Designing a minibinder for IscR, round by round

The target is the iron-sulfur cluster regulator IscR from Gammaproteobacteria.

Target sequence: MKLSSRSDYATKAMLELSTTPDKPVNLAYLAQVEDISISYLEQIFSLLRKHNLVKSVRGPGGGYILSKPMSEITISDIVKAIDMDRKSKKIAQSEQHSDPSHQPASQQMWEQLSCMVYDYLSTISLEDIHNARNLQLEHEQASSGTQAA

Starting binder: QHSSSSSALELEVIAIIFEAFSFLQDEDPDEDEIDRILKKLERLLEDSKGNPEAQRLIKFLMKVLKEYMKEKKEKKKKKKKKKN

All structures and binding effects here are computed estimates, and none has been tested by experiment.

1. The first round applies L41->V + E71->R to the starting binder. L41, in helix 2, has no steady target contact, and E71, in helix 3, only grazes target A105. The predicted interaction benefits, and this variant becomes the template. R71 packs against target A105, and binder A54 gains contact with target Y120. Since V41 stays off the interface, arginine's longer reach is the likelier cause, though the two mutations are not tested separately.

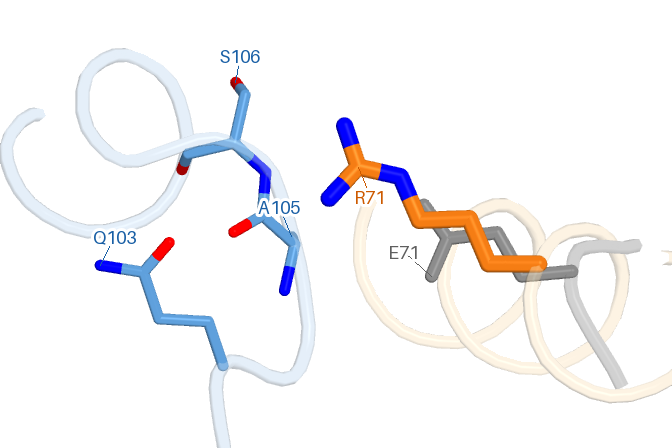
E71->R beside target Q103, A105 and S106, with the old side chain gray, the new one orange and target residues blue. The close-ups each come from a single predicted structure, whose polar contacts are dashed; the text counts only contacts that most of the models share.

2. Next is A8->L + E10->K + F23->I, all in helix 1. A8 brushes target A132, E10 sits near the like charge of target D128, and F23 has no steady contact. Of the two, the variant is the better predicted binder, so all three mutations join the template. K10 forms a salt bridge with target D128 and packs on I124, L8 reaches target L135 and Q136, and I23 stays uninvolved. Turning repulsion into attraction probably helps, as may the added nonpolar contact.

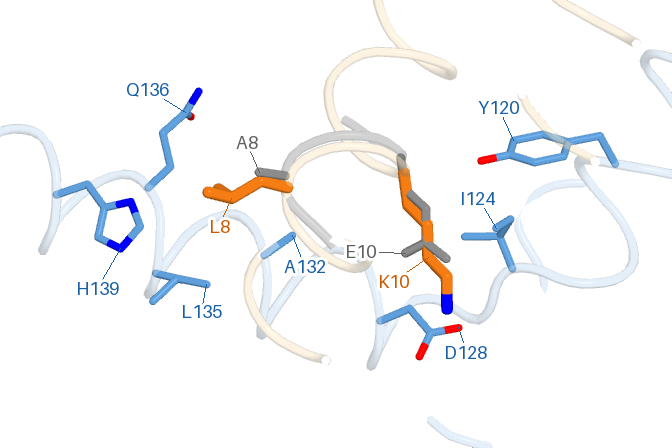
E10->K and A8->L near target I124, D128, L135 and Q136.

3. In L61->M + Y68->K + K83->N, all in helix 3, L61 starts against target L113. Y68 rests on target H102 and P104, with a backbone hydrogen bond to the latter, and K83 has no steady contact. Think of this as neutral for predicted binding; the template stays. M61 still meets target L113, while K68 lets go of the target loop and N83 adds nothing. The tyrosine's contacts appear dispensable here.

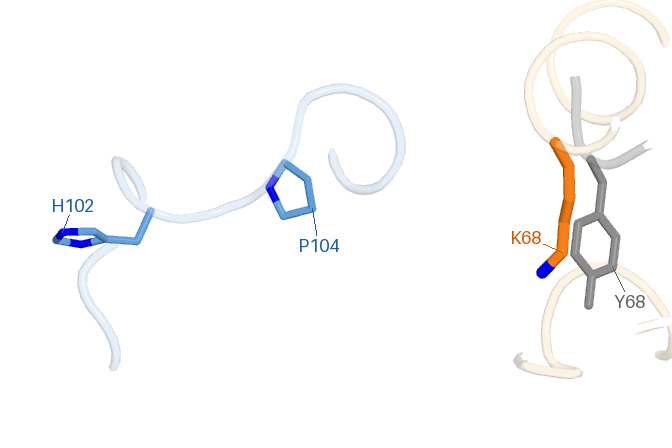
Y68->K beside target H102 and P104.

4. L24->D + D26->E alters the end of helix 1 and the following loop. L24 packs on target P104 and W110, and D26 skims target H102. Predicted binding strength is lower than for the template, which is kept. D24 gains a salt bridge with target K2 and still touches W110 but loses P104, and E26 has no steady contact. The new charge pair probably cannot repay the cost of putting a carboxylate against a nonpolar patch.

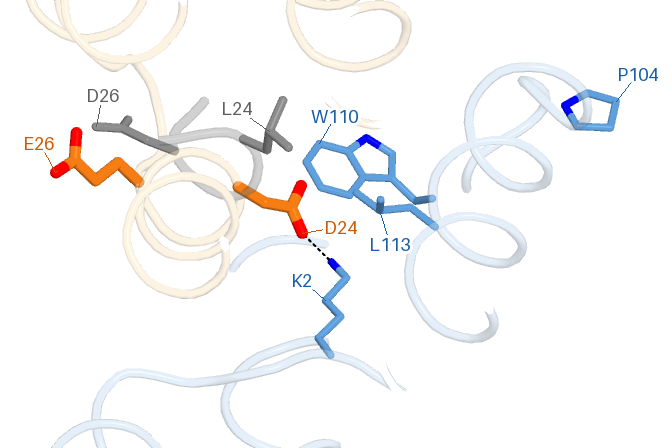
L24->D and D26->E with target K2, P104 and W110.

5. Now take I14->V + V64->W + R71->N. I14 in helix 1 lies against target I124 and I129. In helix 3, V64 touches target L113, and R71 hydrogen-bonds to the backbone of target Q103 and A105. The modeled outcome is a loss, so nothing carries forward. W64 adds target M109 and W110, but V14 gives up I124 and N71 has no steady contact. Asparagine may be too short to reach the loop, or tryptophan too bulky.

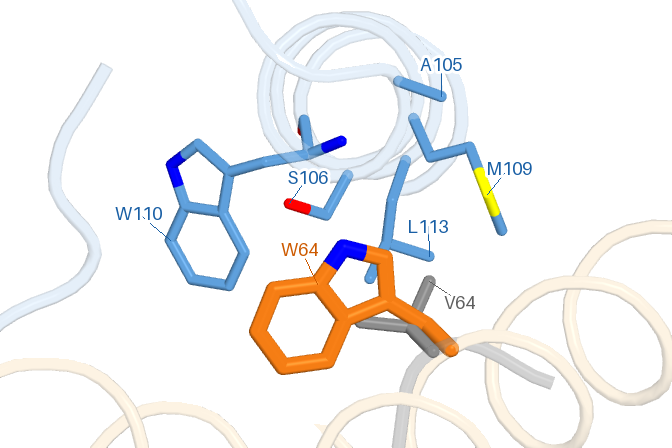
V64->W among target M109, W110 and L113.

6. S7->N + Q25->H changes both ends of helix 1. Binder S7 touches target A132, while Q25 packs on target W110 and hydrogen-bonds to the backbone of target L3. The pair has a neutral influence on predicted binding and is not adopted. N7 adds contact with target D128, and H25 trades the hydrogen bond for packing on target K2 while keeping W110. These look like roughly even exchanges.

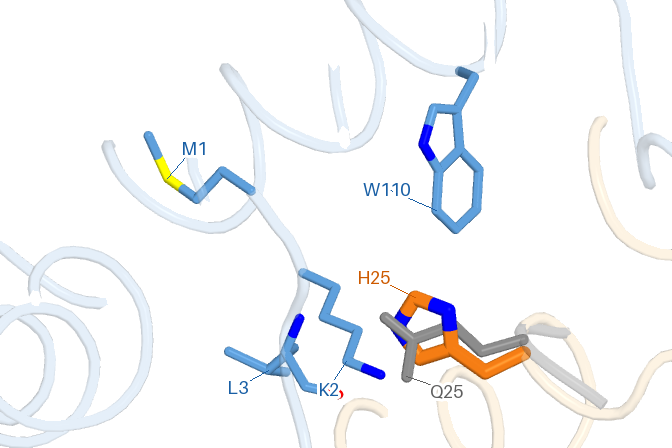
Q25->H near target K2, L3 and W110.

7. This round combines S7->D + E27->P + L57->Q. Binder S7 contacts target A132, and loop residue E27 hydrogen-bonds to target S98 and the D99 backbone while touching H102. L57, in helix 3, packs on target M116, V117 and Y120. The predicted interaction suffers badly, and the template stands. D7 puts a negative charge near target D128, P27 keeps only H102, and Q57 loses V117. Charge repulsion and a polar amide on a hydrophobic surface are both plausible causes.

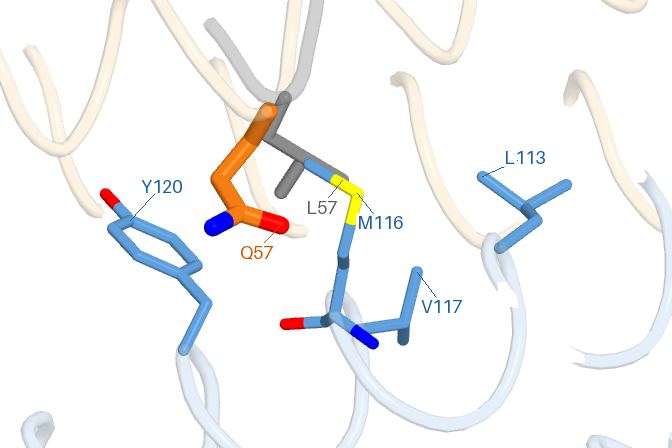
L57->Q facing target M116, V117 and Y120.

8. With V13->Q + L24->Y + Y68->F, the old contacts are V13 (helix 1) on target Y120, L24 on target P104 and W110, and Y68 on target H102 and P104. The template is by far the better predicted binder and remains. The binder shifts on the target: Q13 and F68 have no steady contacts, and K10 loses its salt bridge. Y24 keeps target W110 and hydrogen-bonds to the S106 backbone. Since position 68 tolerated lysine, I suspect the polar Q13 or bulky Y24 more.

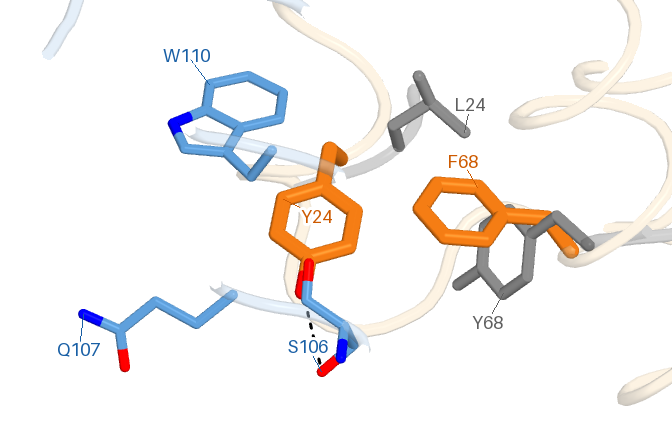
L24->Y and Y68->F with target S106, Q107 and W110, the old binder laid onto the new pose.

9. I14->M + L24->D + A54->S replaces the residues on target I124 and I129 (I14), on target P104 and W110 (L24), and at the fringe of target Y120 (A54, helix 3). Count this as a predicted downgrade, and it is dropped. M14 swaps target I124 for T11 and I75, S54 hydrogen-bonds to target Y120, and D24 holds only W110. Aspartate at 24 is shared with round 4, making it the leading suspect.

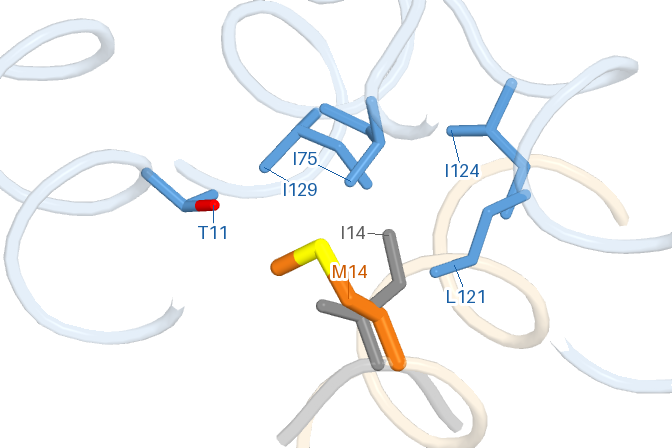
I14->M among target T11, I75, I124 and I129.

10. For S7->N + I37->V, binder S7 starts on target A132, and I37 in helix 2 has no steady contact. Predicted binding strength is about level with the template, which stays. N7 again touches target D128 as well as A132, and V37 remains off the interface. An uncharged amide seems acceptable beside that aspartate, without offering a clear gain.

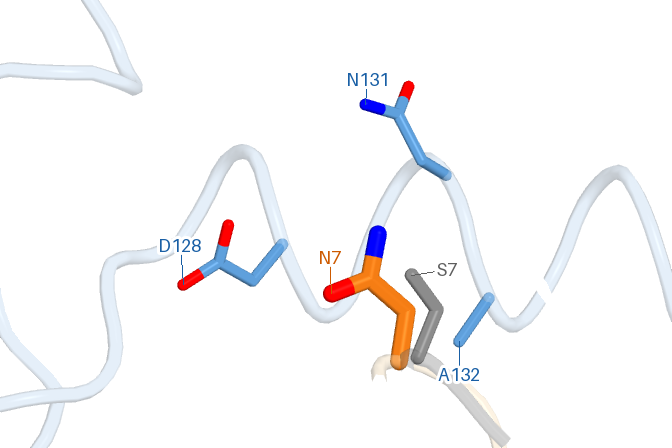
S7->N beside target D128, N131 and A132.

11. S7->N + E27->P pairs the serine on target A132 with the glutamate that engages target S98, D99 and H102. The computed outcome is essentially no change, so the template is retained. N7 behaves as before, and P27 keeps target H102 without the hydrogen bonds. Those bonds therefore seem to matter little, which points to D7 or Q57 as the trouble in round 7.

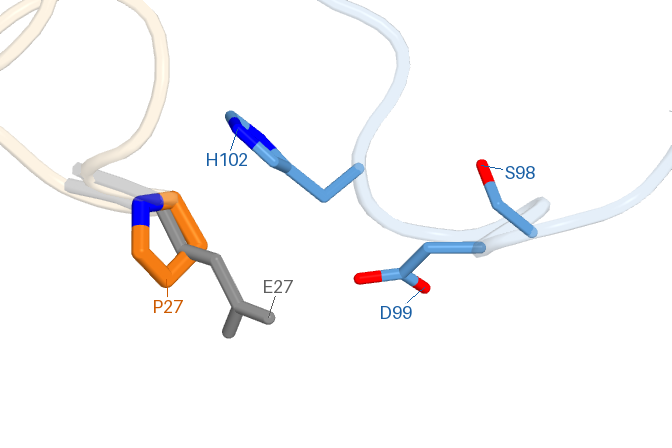
E27->P beside target S98, D99 and H102.

12. L57->F + F60->Y + E67->D lies wholly in helix 3. L57 covers target M116, V117 and Y120; F60 covers target M109, Q112, L113 and M116; and E67 touches target A105. The combination disfavors binding in the prediction and is set aside. F57 loses target Y120, Y60 keeps the same partners, and D67 moves to target M109. Binder Y68 and R71 each lose a hydrogen bond to the target loop. A rigid ring may fit position 57 less well than leucine.

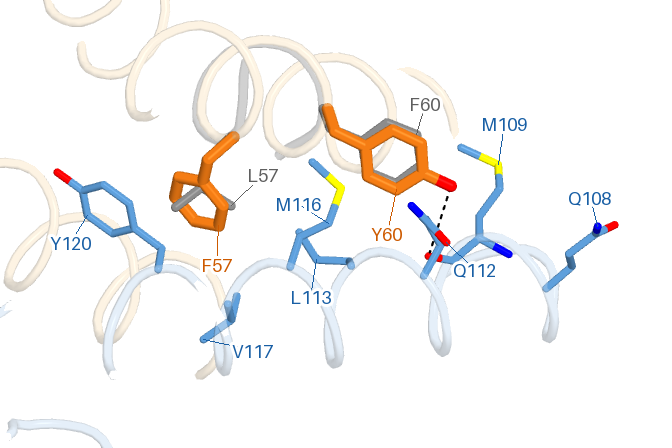
F60->Y and L57->F along target M109, Q112, L113, M116, V117 and Y120.

13. In L8->K + E27->P + L57->F, the outgoing L8 packs on target L135 and Q136, E27 binds the target loop around S98, and L57 spans target M116, V117 and Y120. The modeled interaction suffers, leaving the template in place. K8 has no steady contact, P27 holds only target H102, and F57 again misses Y120. With proline tolerated earlier, the likely costs are the lost packing at 8, the ring at 57, or both.

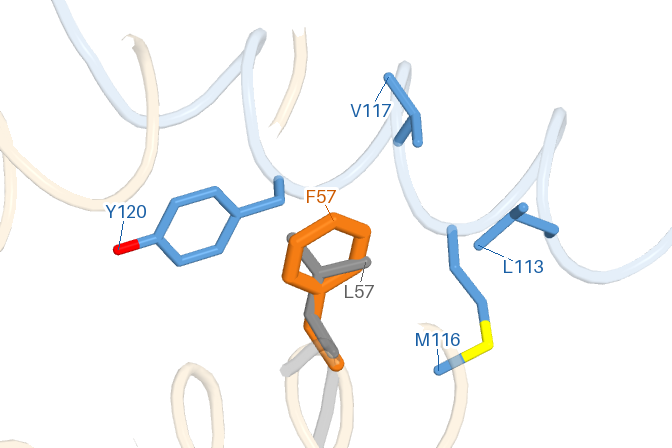
L57->F facing target L113, M116, V117 and Y120.

14. L11->I + I14->T changes neighbors on one face of helix 1, where L11 touches target A132 and I14 touches target I124 and I129. Neither variant nor template is clearly the better predicted binder, so the template continues. I11 spreads across target I129, A132 and R133, while T14 makes only glancing contacts. The gain at 11 may offset the loss at 14, or position 14 may simply be forgiving.

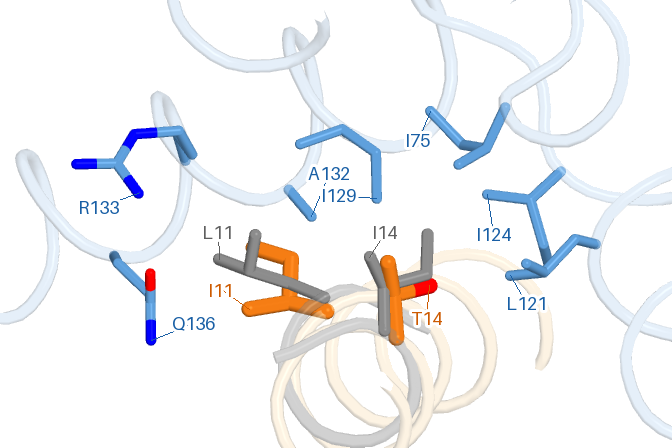
L11->I and I14->T near target I124, I129, A132 and R133.

15. Next comes S4->T + L24->I + L57->I. Binder S4, early in helix 1, touches target L135; L24 lies on target P104 and W110; and L57 lies on target M116, V117 and Y120. Think of it as a downgrade to predicted binding, and it is not kept. T4 retains target L135, but I24 loses P104 and I57 loses V117. Isoleucine is as hydrophobic as leucine but branches nearer the backbone, so shape probably matters at one or both sites.

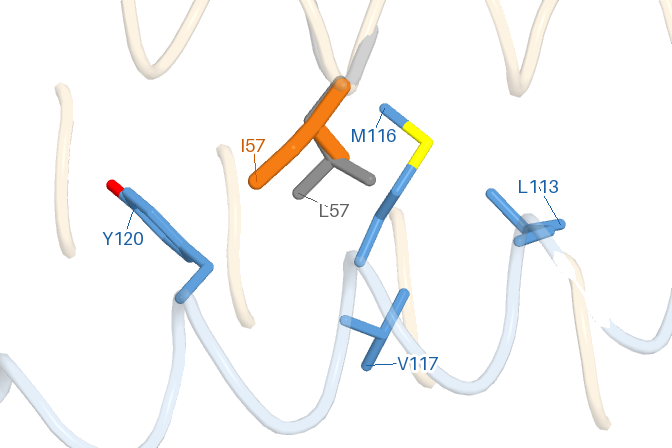
L57->I facing target M116, V117 and Y120.

16. L8->Y + A54->V + R56->L replaces the leucine on target L135 and Q136 and two helix 3 residues that merely graze the target, A54 at Y120 and R56 at M116. Binding strength is expected to be about level, and the template is unchanged. Y8 keeps only target Q136, V54 remains marginal, and L56 packs on target M116. Small gains and losses at the rim may cancel.

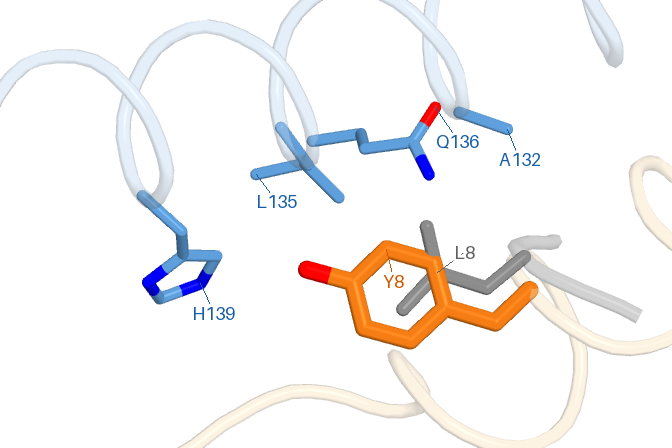
L8->Y near target L135, Q136 and H139.

17. In K10->G + E27->Q, K10 starts with its salt bridge to target D128 and packing on I124, and E27 with its hold on target S98, D99 and H102. The predicted outcome is a large loss, so the template stays. G10 hardly reaches the target, and Q27 has no steady contact. Because proline at 27 was tolerated, glycine is the likelier cause: it removes the charge pair and may also loosen helix 1.

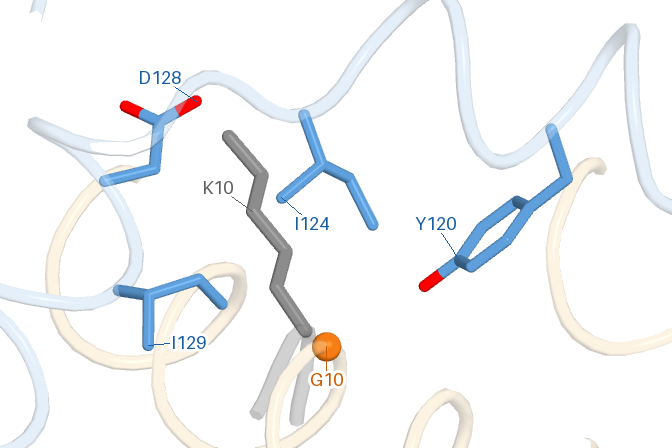
K10->G near target Y120, I124 and D128.

18. L8->F + D26->T changes the leucine packed on target L135 and Q136 and the loop aspartate that skims target H102. The influence on predicted binding is neutral, and the mutations are not adopted. F8 keeps both partners and adds target H139, while T26 stays peripheral. Position 8 seems to have room for a ring without needing one.

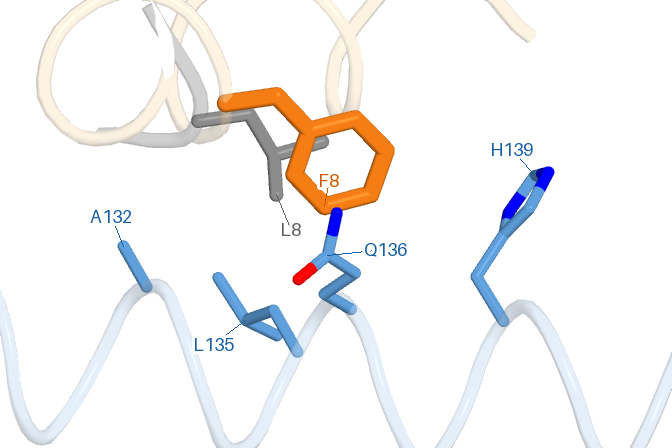
L8->F beside target L135, Q136 and H139.

The best design overall is the template from round 2, carrying A8->L + E10->K + F23->I + L41->V + E71->R. It is predicted to bind far better than the starting binder, with a confidently modeled interface.

Final binder: QHSSSSSLLKLEVIAIIFEAFSILQDEDPDEDEIDRILKKVERLLEDSKGNPEAQRLIKFLMKVLKEYMKRKKEKKKKKKKKKN

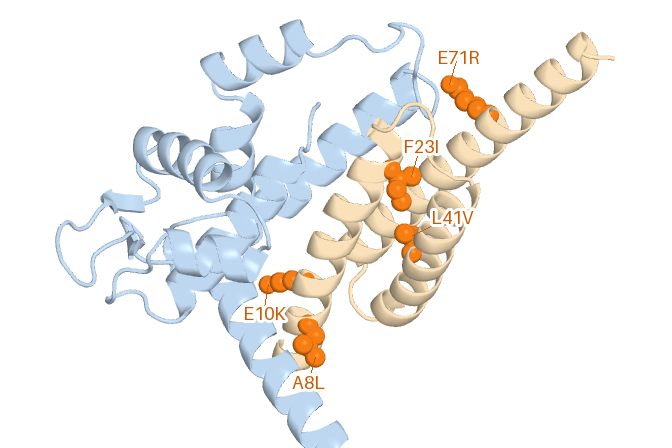
The final complex, with the target pale blue, the binder pale orange and side chains that differ from the start as orange spheres.

For this target, the predictions favor a hydrophobic face formed by binder helices 1 and 3. Binder F21, L24, L57, F60, L61 and V64 cover the target's W110, L113, M116, V117 and Y120, with V13 and I17 alongside and F18 against target L3 and V79. I17, F18 and F21 are never varied, so their importance is inferred from contacts alone. Leucine looks best at binder positions 24 and 57: every variant replacing either is predicted to bind worse, although each also carries other mutations.

Around that core, the predictions favor lysine at binder position 10 opposite target D128, a sizable nonpolar or aromatic residue at 8 near target L135 and Q136, and arginine at 71 reaching the backbone of target Q103 and A105. Binder positions 11, 14, 25, 26, 27 and 68 each accept some change. The things to avoid appear to be negative charge near target D128, glycine at binder position 10, and polar or differently shaped replacements for the two central leucines. An extra hydrogen bond or salt bridge is not predicted to rescue a variant that gives up that nonpolar fit.